Substitutions in a nanobody designed against the ribosomal processing cysteine protease Prp

Target, Prp from the Terrabacteria group: MIQIRIREVDGHFIGLHFSGHAGSDEPGRDLICAAISSIAFGTLNALETMKPQQKLSVEENEIDIEVLNPDQVTDTILRTAYIQCETVRDQNQEFIQIKKEKVK

Starting nanobody (VHH), numbered sequentially along the chain: QVQLQESGGGLVQPGGSLRLSCAASGSNIKFMTLGWYRQPPGKQREWVATITYKGNTKYADSVKGRFAISRDNAKNTVYLQMNDLKPEDTAVYYCNASLLYISSWGQGTQVTVSS

The two are predicted to dock like this:
């Protein structure tokens, strides 16, 4: 199960986390993995291009993004990533779980 | 997907040095974990070295102290400096790039260490 977690404070997206594994060799699994990886990669690149100096962690099967200076640009980037992940999940619910968490 | 192309292989005498390059195109390598693998004649592909996006390196025991992996994100390129080469280092060397759930492989470059 691919796990995607969004962290939110005061209506701003301040974190995005990718973890987990698709599990088995199912037909179409490669396409789902490629789609989610592309969204994660595009989000990392967008932040680095437009709002560098965020806190990023990239490990073998895990990506964490923490926004240190939230603004409208970082919020838009993360919301776009969230919507894209939901778009992929909507036809692949057995492989992808998305949770939004409010943080204080 | 990122496309990877290795170069710099060749024939070298024992004790010699080679520098392999792997040029990436189609995507930048900035956040990718990059690696070198090799396939000796008649053997399975084996891991040689890895470098994370933060620049942390790891090496197979057989190459520690002789090989050095590095990356140049501005040139979209990863390198393998190979020193004190031995006949057992003879193999096809493959570049690998991975991010999250996907990875890409180059086509390989031949390294032959022979007197």
């Amino acid at each position: 199960m691919i796990q995607i977690r969004i962290r939110e404070v005061d209506g701003h997206f301040i974190g995005l986390h990718f973890s987990g594994h698709a599990g088995s060799d199912e037909p179409g699994r490669d396409l789902i993995c490629a789609a989610i990886s592309s969204i994660a990669f595009g989000t990392l690149n967008a932040l680095e291009t437009m709002k560098p100096q965020q806190k990023l962690s990239v490990e073998e099967n895990e990506i964490d993004i923490e926004v240190l200076n939230p603004d409208q640009v970082t919020d838009t980037i993360l919301r776009t990533a969230y919507i894209q992940c939901e778009t992929v999940r909507d036809q692949n619910q057995e492989f992808i779980q998305i949770k939004k968490e409010k943080v204080k | 997907q990122v496309q990877l192309q290795e170069s710099g292989g060749g024939l070298v005498q024992p004790g010699g040095s080679l520098r392999l390059s792997c040029a990436a195109s189609g995507s930048n390598i900035k956040f990718m974990t990059l690696g070198w693998y090799r396939q000796p004649p008649g053997k399975q592909r084996e891991w040689v070295a890895t470098i994370t996006y933060k620049g942390n390196t790891k090496y197979a025991d057989s190459v520690k102290g002789r090989f050095a992996i590095s990356r140049d994100n501005a040139k979209n390129t990863v390198y393998l400096q190979m020193n004190d080469l031995k006949p057992e280092d003879t193999a096809v060397y493959y570049c690998n790039a991975s991010l999250l759930y996907i990875s890409s492989w180059g086509q390989g470059t031949q390294v032959t260490v022979s007197s």

All structures and effects described here are predictions, and none rests on a binding measurement.

1. The nanobody substitution p.Tyr53Leu, in CDR2, weakens the modelled interaction relative to the parent sequence, meaning the best design so far. Tyr53 hydrogen-bonds to the backbone of target Leu56 and lies against Val58. A purely aliphatic side chain may suit this strand poorly, but the variant cannot be placed reliably, so the cause is uncertain.

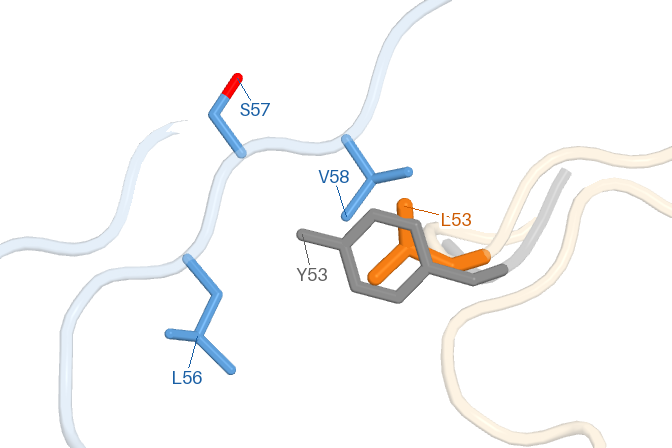
Substitution p.Tyr53Leu beside target Leu56, Ser57 and Val58, with the old side chain gray, the new one orange and target residues blue. Dashes in these pictures mark polar contacts in a single prediction; some don't hold up in repeat predictions, and the text doesn't count them.

2. Variant p.Ser27Phe + p.Phe31Leu + p.Tyr101Glu gives a large predicted loss. In the parent's CDR1, Ser27 meets target Phe41, and Phe31 meets target Leu44, Glu48 and Leu56. In CDR3, Tyr101 sits among target Ile2, Gly20, His21 and Cys33. Replacing that ring with a carboxylate is plausibly costly, although no dependable complex emerges and the substitutions cannot be separated.

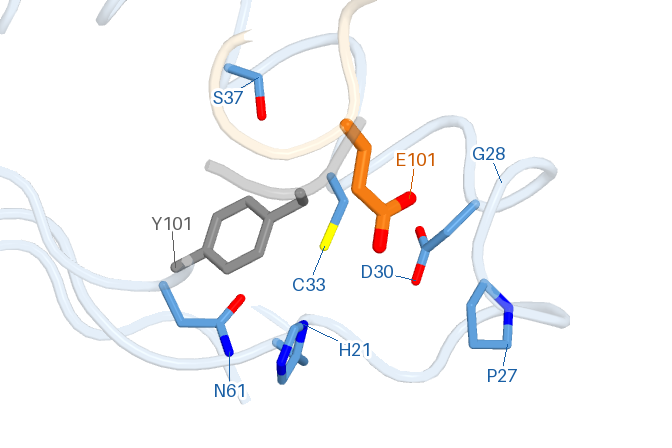
Substitution p.Tyr101Glu with target His21, Cys33, Ser37 and Asn61.

3. With p.Leu100Arg, predicted affinity falls sharply. Leu100 of CDR3 occupies a site formed by target Phe18, Ser37, Asn61, Glu62 and Ile63. The arginine's position is unresolved, but a long, charged side chain probably fits badly beside Phe18 and Ile63, even with a glutamate nearby.

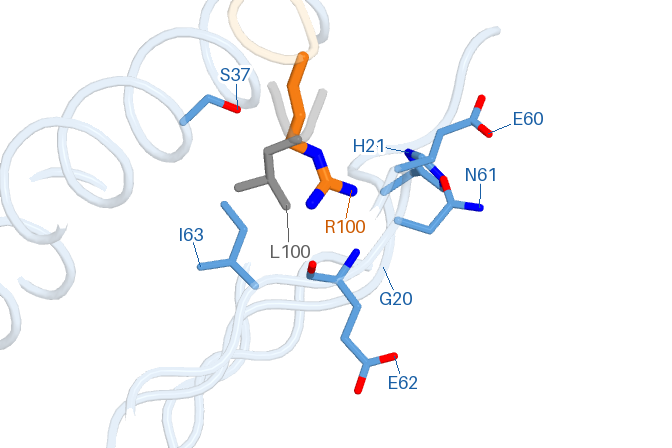
Substitution p.Leu100Arg with target Ser37, Asn61, Glu62 and Ile63.

4. The combination p.Ser27Tyr + p.Asn28Arg + p.Leu100Ile is strongly disfavored by the calculation, which finds no convincing binding mode. Two larger CDR1 residues arrive where the parent touches target Phe41 and hydrogen-bonds to Asn45. Isoleucine keeps binder position 100 hydrophobic but branches closer to the backbone. Either crowding or altered shape could be responsible.

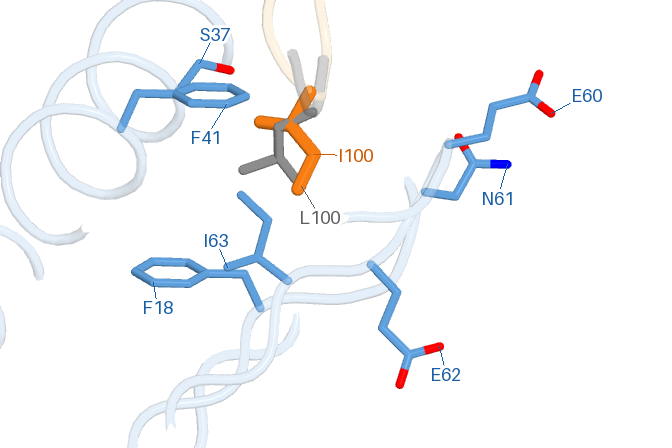
Substitution p.Leu100Ile with target Phe18, Ser37, Phe41 and Ile63.

5. Variant p.Lys30Arg scores about level with the parent sequence, which is retained. Like lysine, arginine at this CDR1 position rests against target Glu48 and forms a salt bridge with it. The two positive side chains appear interchangeable here.

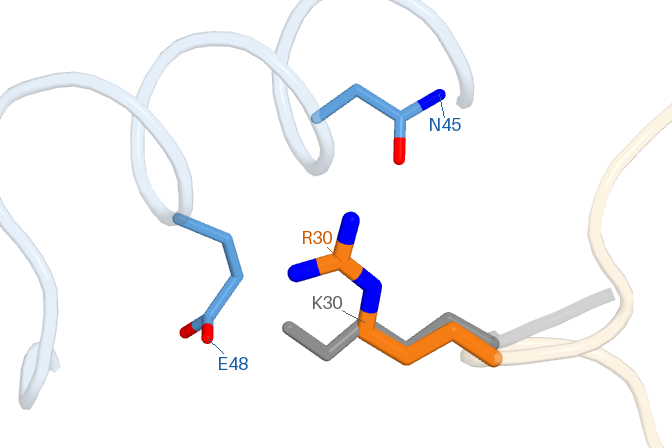
Substitution p.Lys30Arg with target Asn45 and Glu48.

6. Substitution p.Lys54Asn leaves predicted affinity essentially unchanged and is not kept. Neither residue at this CDR2 position holds a persistent contact with the target, which may explain why removing the charge matters little in this background.

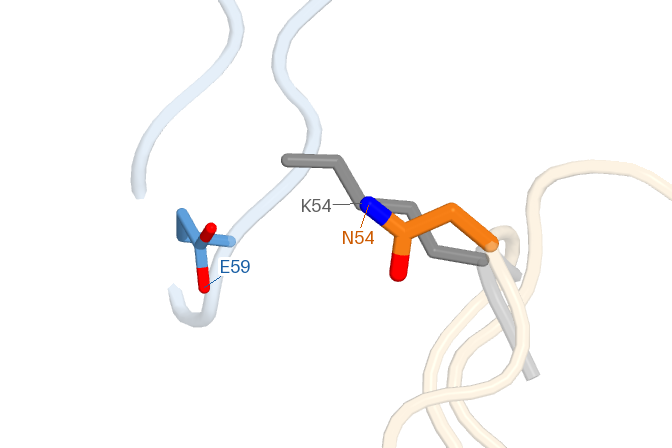
Substitution p.Lys54Asn with target Glu59.

7. With p.Tyr101Trp, the modelled interaction gets stronger, and this variant becomes the parent sequence. Tyrosine's hydrogen bonds to the backbone of target Ser19 and Gly20 disappear, as does its contact with His21. Tryptophan still touches target Ile2, Gly20 and Cys33 and adds packing against Ser19, Ala22 and Ile36, while its backbone keeps the hydrogen bond to target Ser37. The larger indole probably fills this site more completely, outweighing the lost polar contacts.

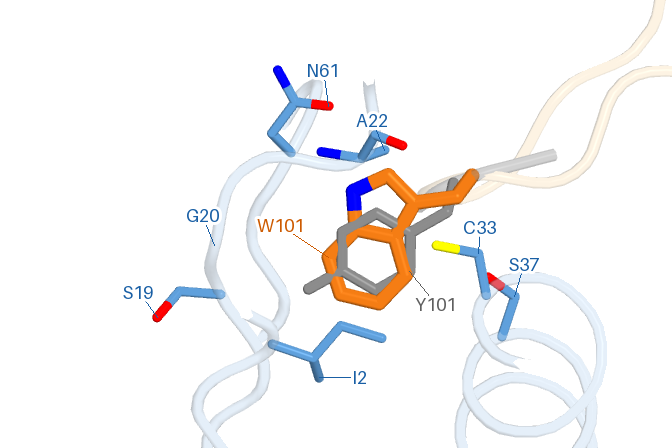
Substitution p.Tyr101Trp with target Ile2, Ser19, Gly20, Ala22 and Cys33.

8. Variant p.Phe31Trp + p.Leu100Lys + p.Trp101His scores far below the new parent and has no reliable placement. It enlarges the ring facing target Leu44 and Leu56, introduces charge where leucine met target Phe18 and Ile63, and exchanges the indole for a smaller, more polar ring. Any of these could disrupt hydrophobic packing.

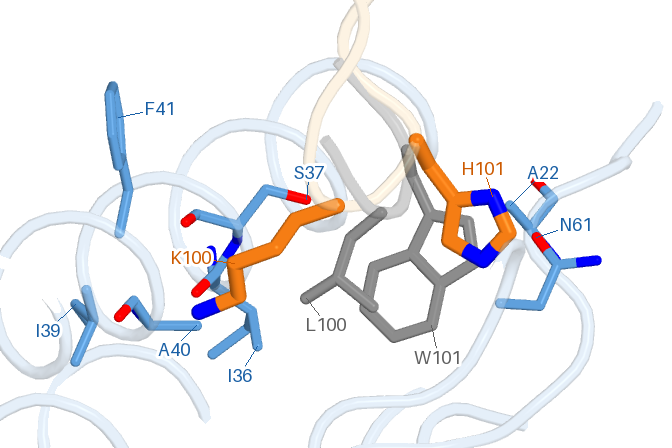
Substitutions p.Leu100Lys + p.Trp101His, laid onto the earlier design's pose, with target Ala22, Ile36, Ser37 and Phe41.

9. For p.Asn28Trp + p.Leu100Lys + p.Ile102Arg, the predicted loss is large. In the parent, Asn28 only grazes target Phe41 and Asn45, whereas Ile102 lies against the target helix at Ala34 and Ser37. The new contacts are uncertain, but two positive charges in place of hydrophobic CDR3 residues would probably be expensive to remove from water.

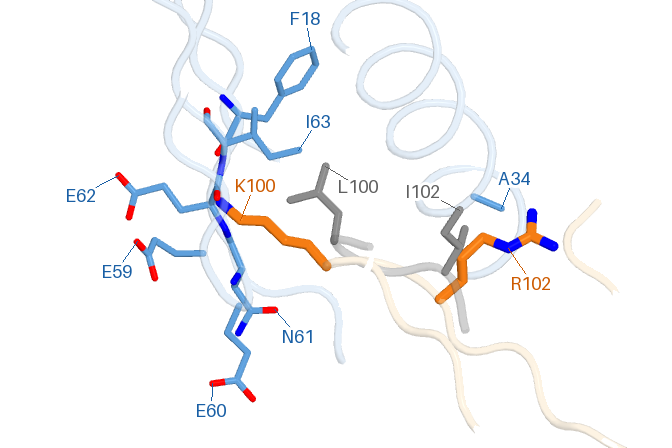
Substitutions p.Leu100Lys + p.Ile102Arg, laid onto the earlier design's pose, with target Phe18, Ala34 and Ile63.

10. Under p.Leu100Val + p.Trp101Phe + p.Ile102Met, the modelled interaction becomes much weaker, with no well-defined complex. All three CDR3 residues remain hydrophobic, so that property alone seems insufficient. Valine may fall short of target Phe18 and Ile63, and phenylalanine may cover less of the surface around target Ile2 and Cys33, but neither effect is isolated.

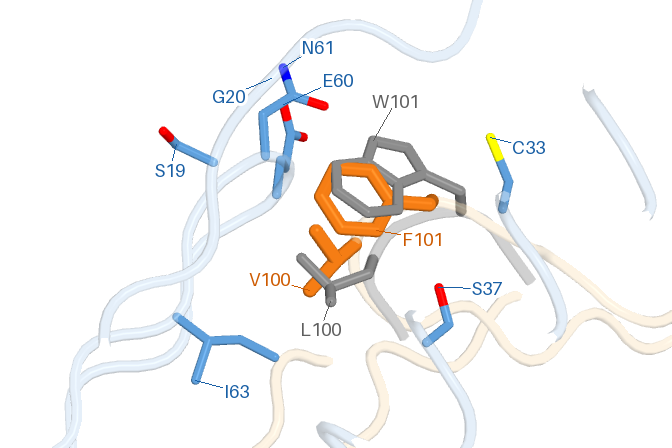
Substitutions p.Leu100Val + p.Trp101Phe with target Gly20, Cys33, Ser37 and Ile63.

11. Variant p.Ser27Ala + p.Phe31Tyr + p.Tyr53Arg is heavily disfavored, although CDR3 is untouched. It adds a hydroxyl to the ring beside target Leu44 and Leu56, brings a charge to the position facing Val58, and removes a hydroxyl near Phe41. Without a trustworthy arrangement of the chains, the damaging substitution cannot be identified.

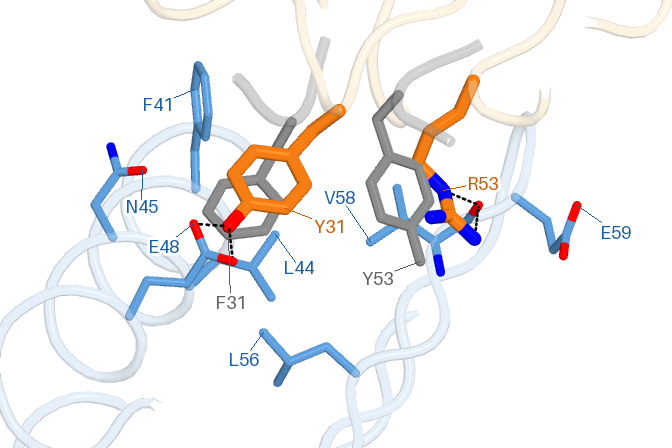
Substitutions p.Phe31Tyr + p.Tyr53Arg with target Leu44, Glu48, Leu56 and Val58.

12. Substitution p.Trp101Arg lowers predicted affinity steeply. The parent's indole lies among uncharged target residues, including Ile2, Ala22, Cys33 and Ile36. Arginine cannot be positioned with confidence, and the likely difficulty is that it offers less nonpolar surface and finds no opposite charge among these neighbours.

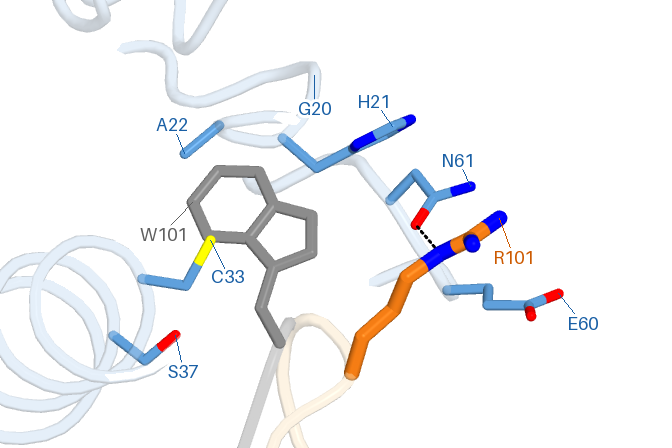
Substitution p.Trp101Arg with target Gly20, His21, Ala22 and Cys33.

13. The combination p.Leu99Asn + p.Leu100Phe + p.Trp101Met scores far below the parent sequence. Leu99 contacts target Phe41 and Ile63, a hydrophobic surface that an amide should match poorly. The other substitutions add bulk at binder position 100 and remove the ring at 101. The binding geometry is unresolved, and all three may contribute.

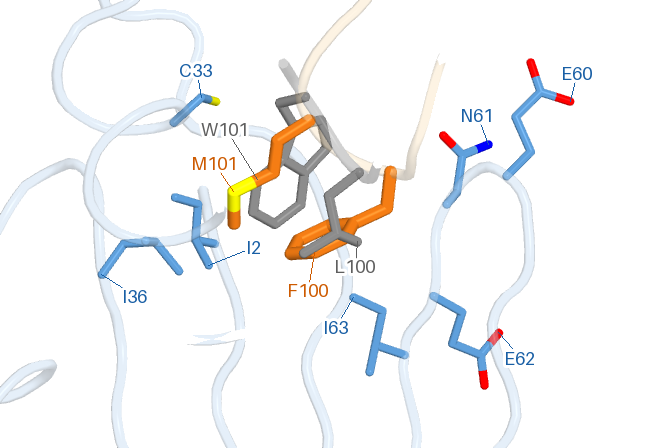
Substitutions p.Leu100Phe + p.Trp101Met with target Ile2, Cys33, Ile36 and Ile63.

14. Variant p.Lys30Arg + p.Phe31Ile + p.Leu100Tyr produces a large predicted loss and no credible docked structure. Arg30 was neutral alone in variant 5, so the other substitutions are likelier causes. Isoleucine removes the aromatic surface presented to target Leu44 and Leu56, and tyrosine may be too large for the site beside target Phe18.

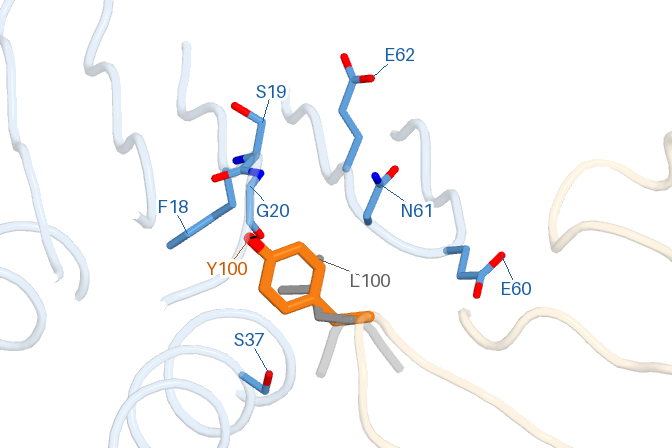
Substitution p.Leu100Tyr with target Phe18, Ser37, Asn61 and Glu62.

15. With p.Leu99Ile, predicted affinity rises, and the substitution joins Trp101 in the parent sequence. Both isomers contact target Phe41 and Ile63, so the contacts do not explain the gain. Branching nearer the backbone might improve the fit or steady CDR3.

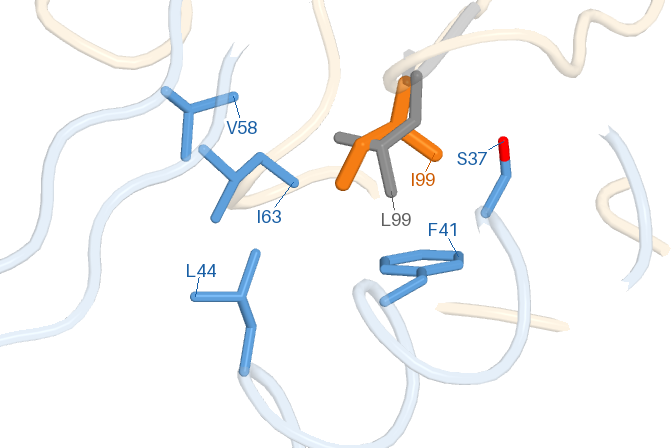
Substitution p.Leu99Ile with target Phe41, Leu44, Val58 and Ile63.

16. The combination p.Asn28Gly + p.Gly55Leu + p.Ile102Leu is favored by the calculation and is carried forward. Each new residue behaves much like its predecessor: Gly28 skims target Phe41 and Asn45, Leu55 has no lasting target contact, and Leu102 meets target Ala34 and Ser37. Elsewhere, binder Phe31 gains contact with target Phe41, and binder Ile99 with target Val58. Binder Tyr53 loses its hydrogen bond to target Leu56, and Trp101 no longer reaches target Ile36. A small resettling of the interface may underlie the gain, which cannot be assigned to one substitution.

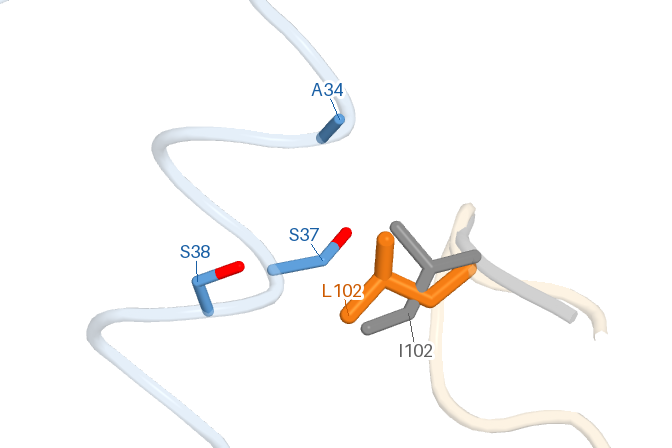
Substitution p.Ile102Leu with target Ala34, Ser37 and Ser38.

17. Variant p.Ser27Asn + p.Lys30His + p.Tyr53Asp scores above the parent sequence and replaces it. Asn27, like the serine, has only marginal contact with target Phe41 and Asn45. His30 hydrogen-bonds to target Glu48 in place of lysine's salt bridge and packing, and Asp53 largely gives up tyrosine's contact with target Val58. That valine now meets binder Phe31, and its backbone forms a hydrogen bond with binder Lys54. The smaller residue at binder position 53 may let these neighbours approach, although its contribution is not isolated.

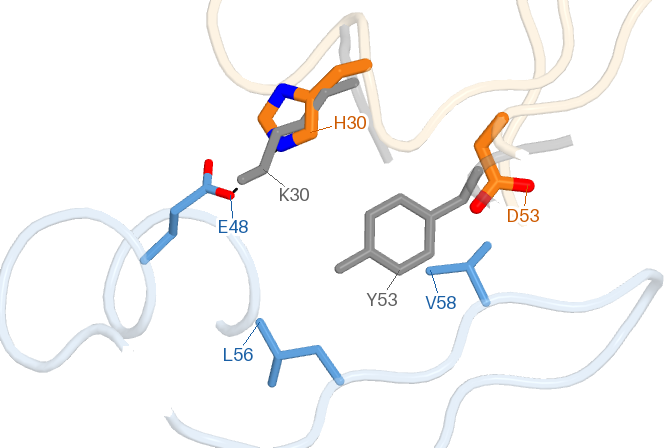
Substitutions p.Lys30His + p.Tyr53Asp with target Glu48, Leu56 and Val58.

Variant 17 is the best design overall, with a confidently modelled interface and a large predicted gain over the start. It carries p.Ser27Asn + p.Asn28Gly + p.Lys30His + p.Tyr53Asp + p.Gly55Leu + p.Leu99Ile + p.Tyr101Trp + p.Ile102Leu.

Final nanobody: QVQLQESGGGLVQPGGSLRLSCAASGNGIHFMTLGWYRQPPGKQREWVATITDKLNTKYADSVKGRFAISRDNAKNTVYLQMNDLKPEDTAVYYCNASILWLSSWGQGTQVTVSS

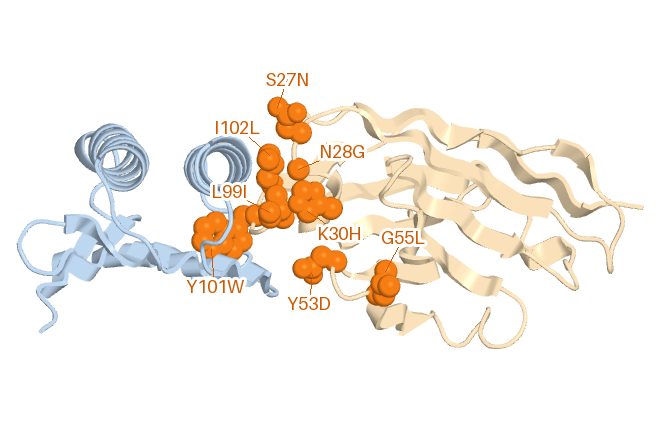
The whole final complex, with the target pale blue, the binder pale orange and side chains that differ from the start as orange spheres.

Against this target, the predictions favor a hydrophobic CDR3 of closely matched shape. Binder position 99 prefers isoleucine to leucine, against target Phe41, Val58 and Ile63. Position 100 does best with leucine beside target Phe18 and Ile63: every variant replacing it scores far lower, although only arginine is tested alone. Position 101 favors the broad ring of tryptophan, which in the final model meets target Ile2, Ser19, Gly20 and Cys33, hydrogen-bonds to Asn61, and holds Ser37 through its own backbone. Leucine or isoleucine at binder position 102 covers target Ala34 and Ser37.

Around this core, the favored designs keep binder Phe31 against target Phe41, Leu44, Leu56 and Val58, and binder Met32 against target Phe41. Polar partners lie alongside: a hydrogen-bond donor or positive residue at binder position 30 for target Glu48, and binder Lys54, which in the final model bonds to the target Val58 backbone and forms a salt bridge with Glu59. The predictions disfavor arginine at binder positions 100 and 101, probably charge in general across 99 to 102, and leucine at 53. Replacements of Phe31 also warrant caution, though they appear only in combination with other substitutions.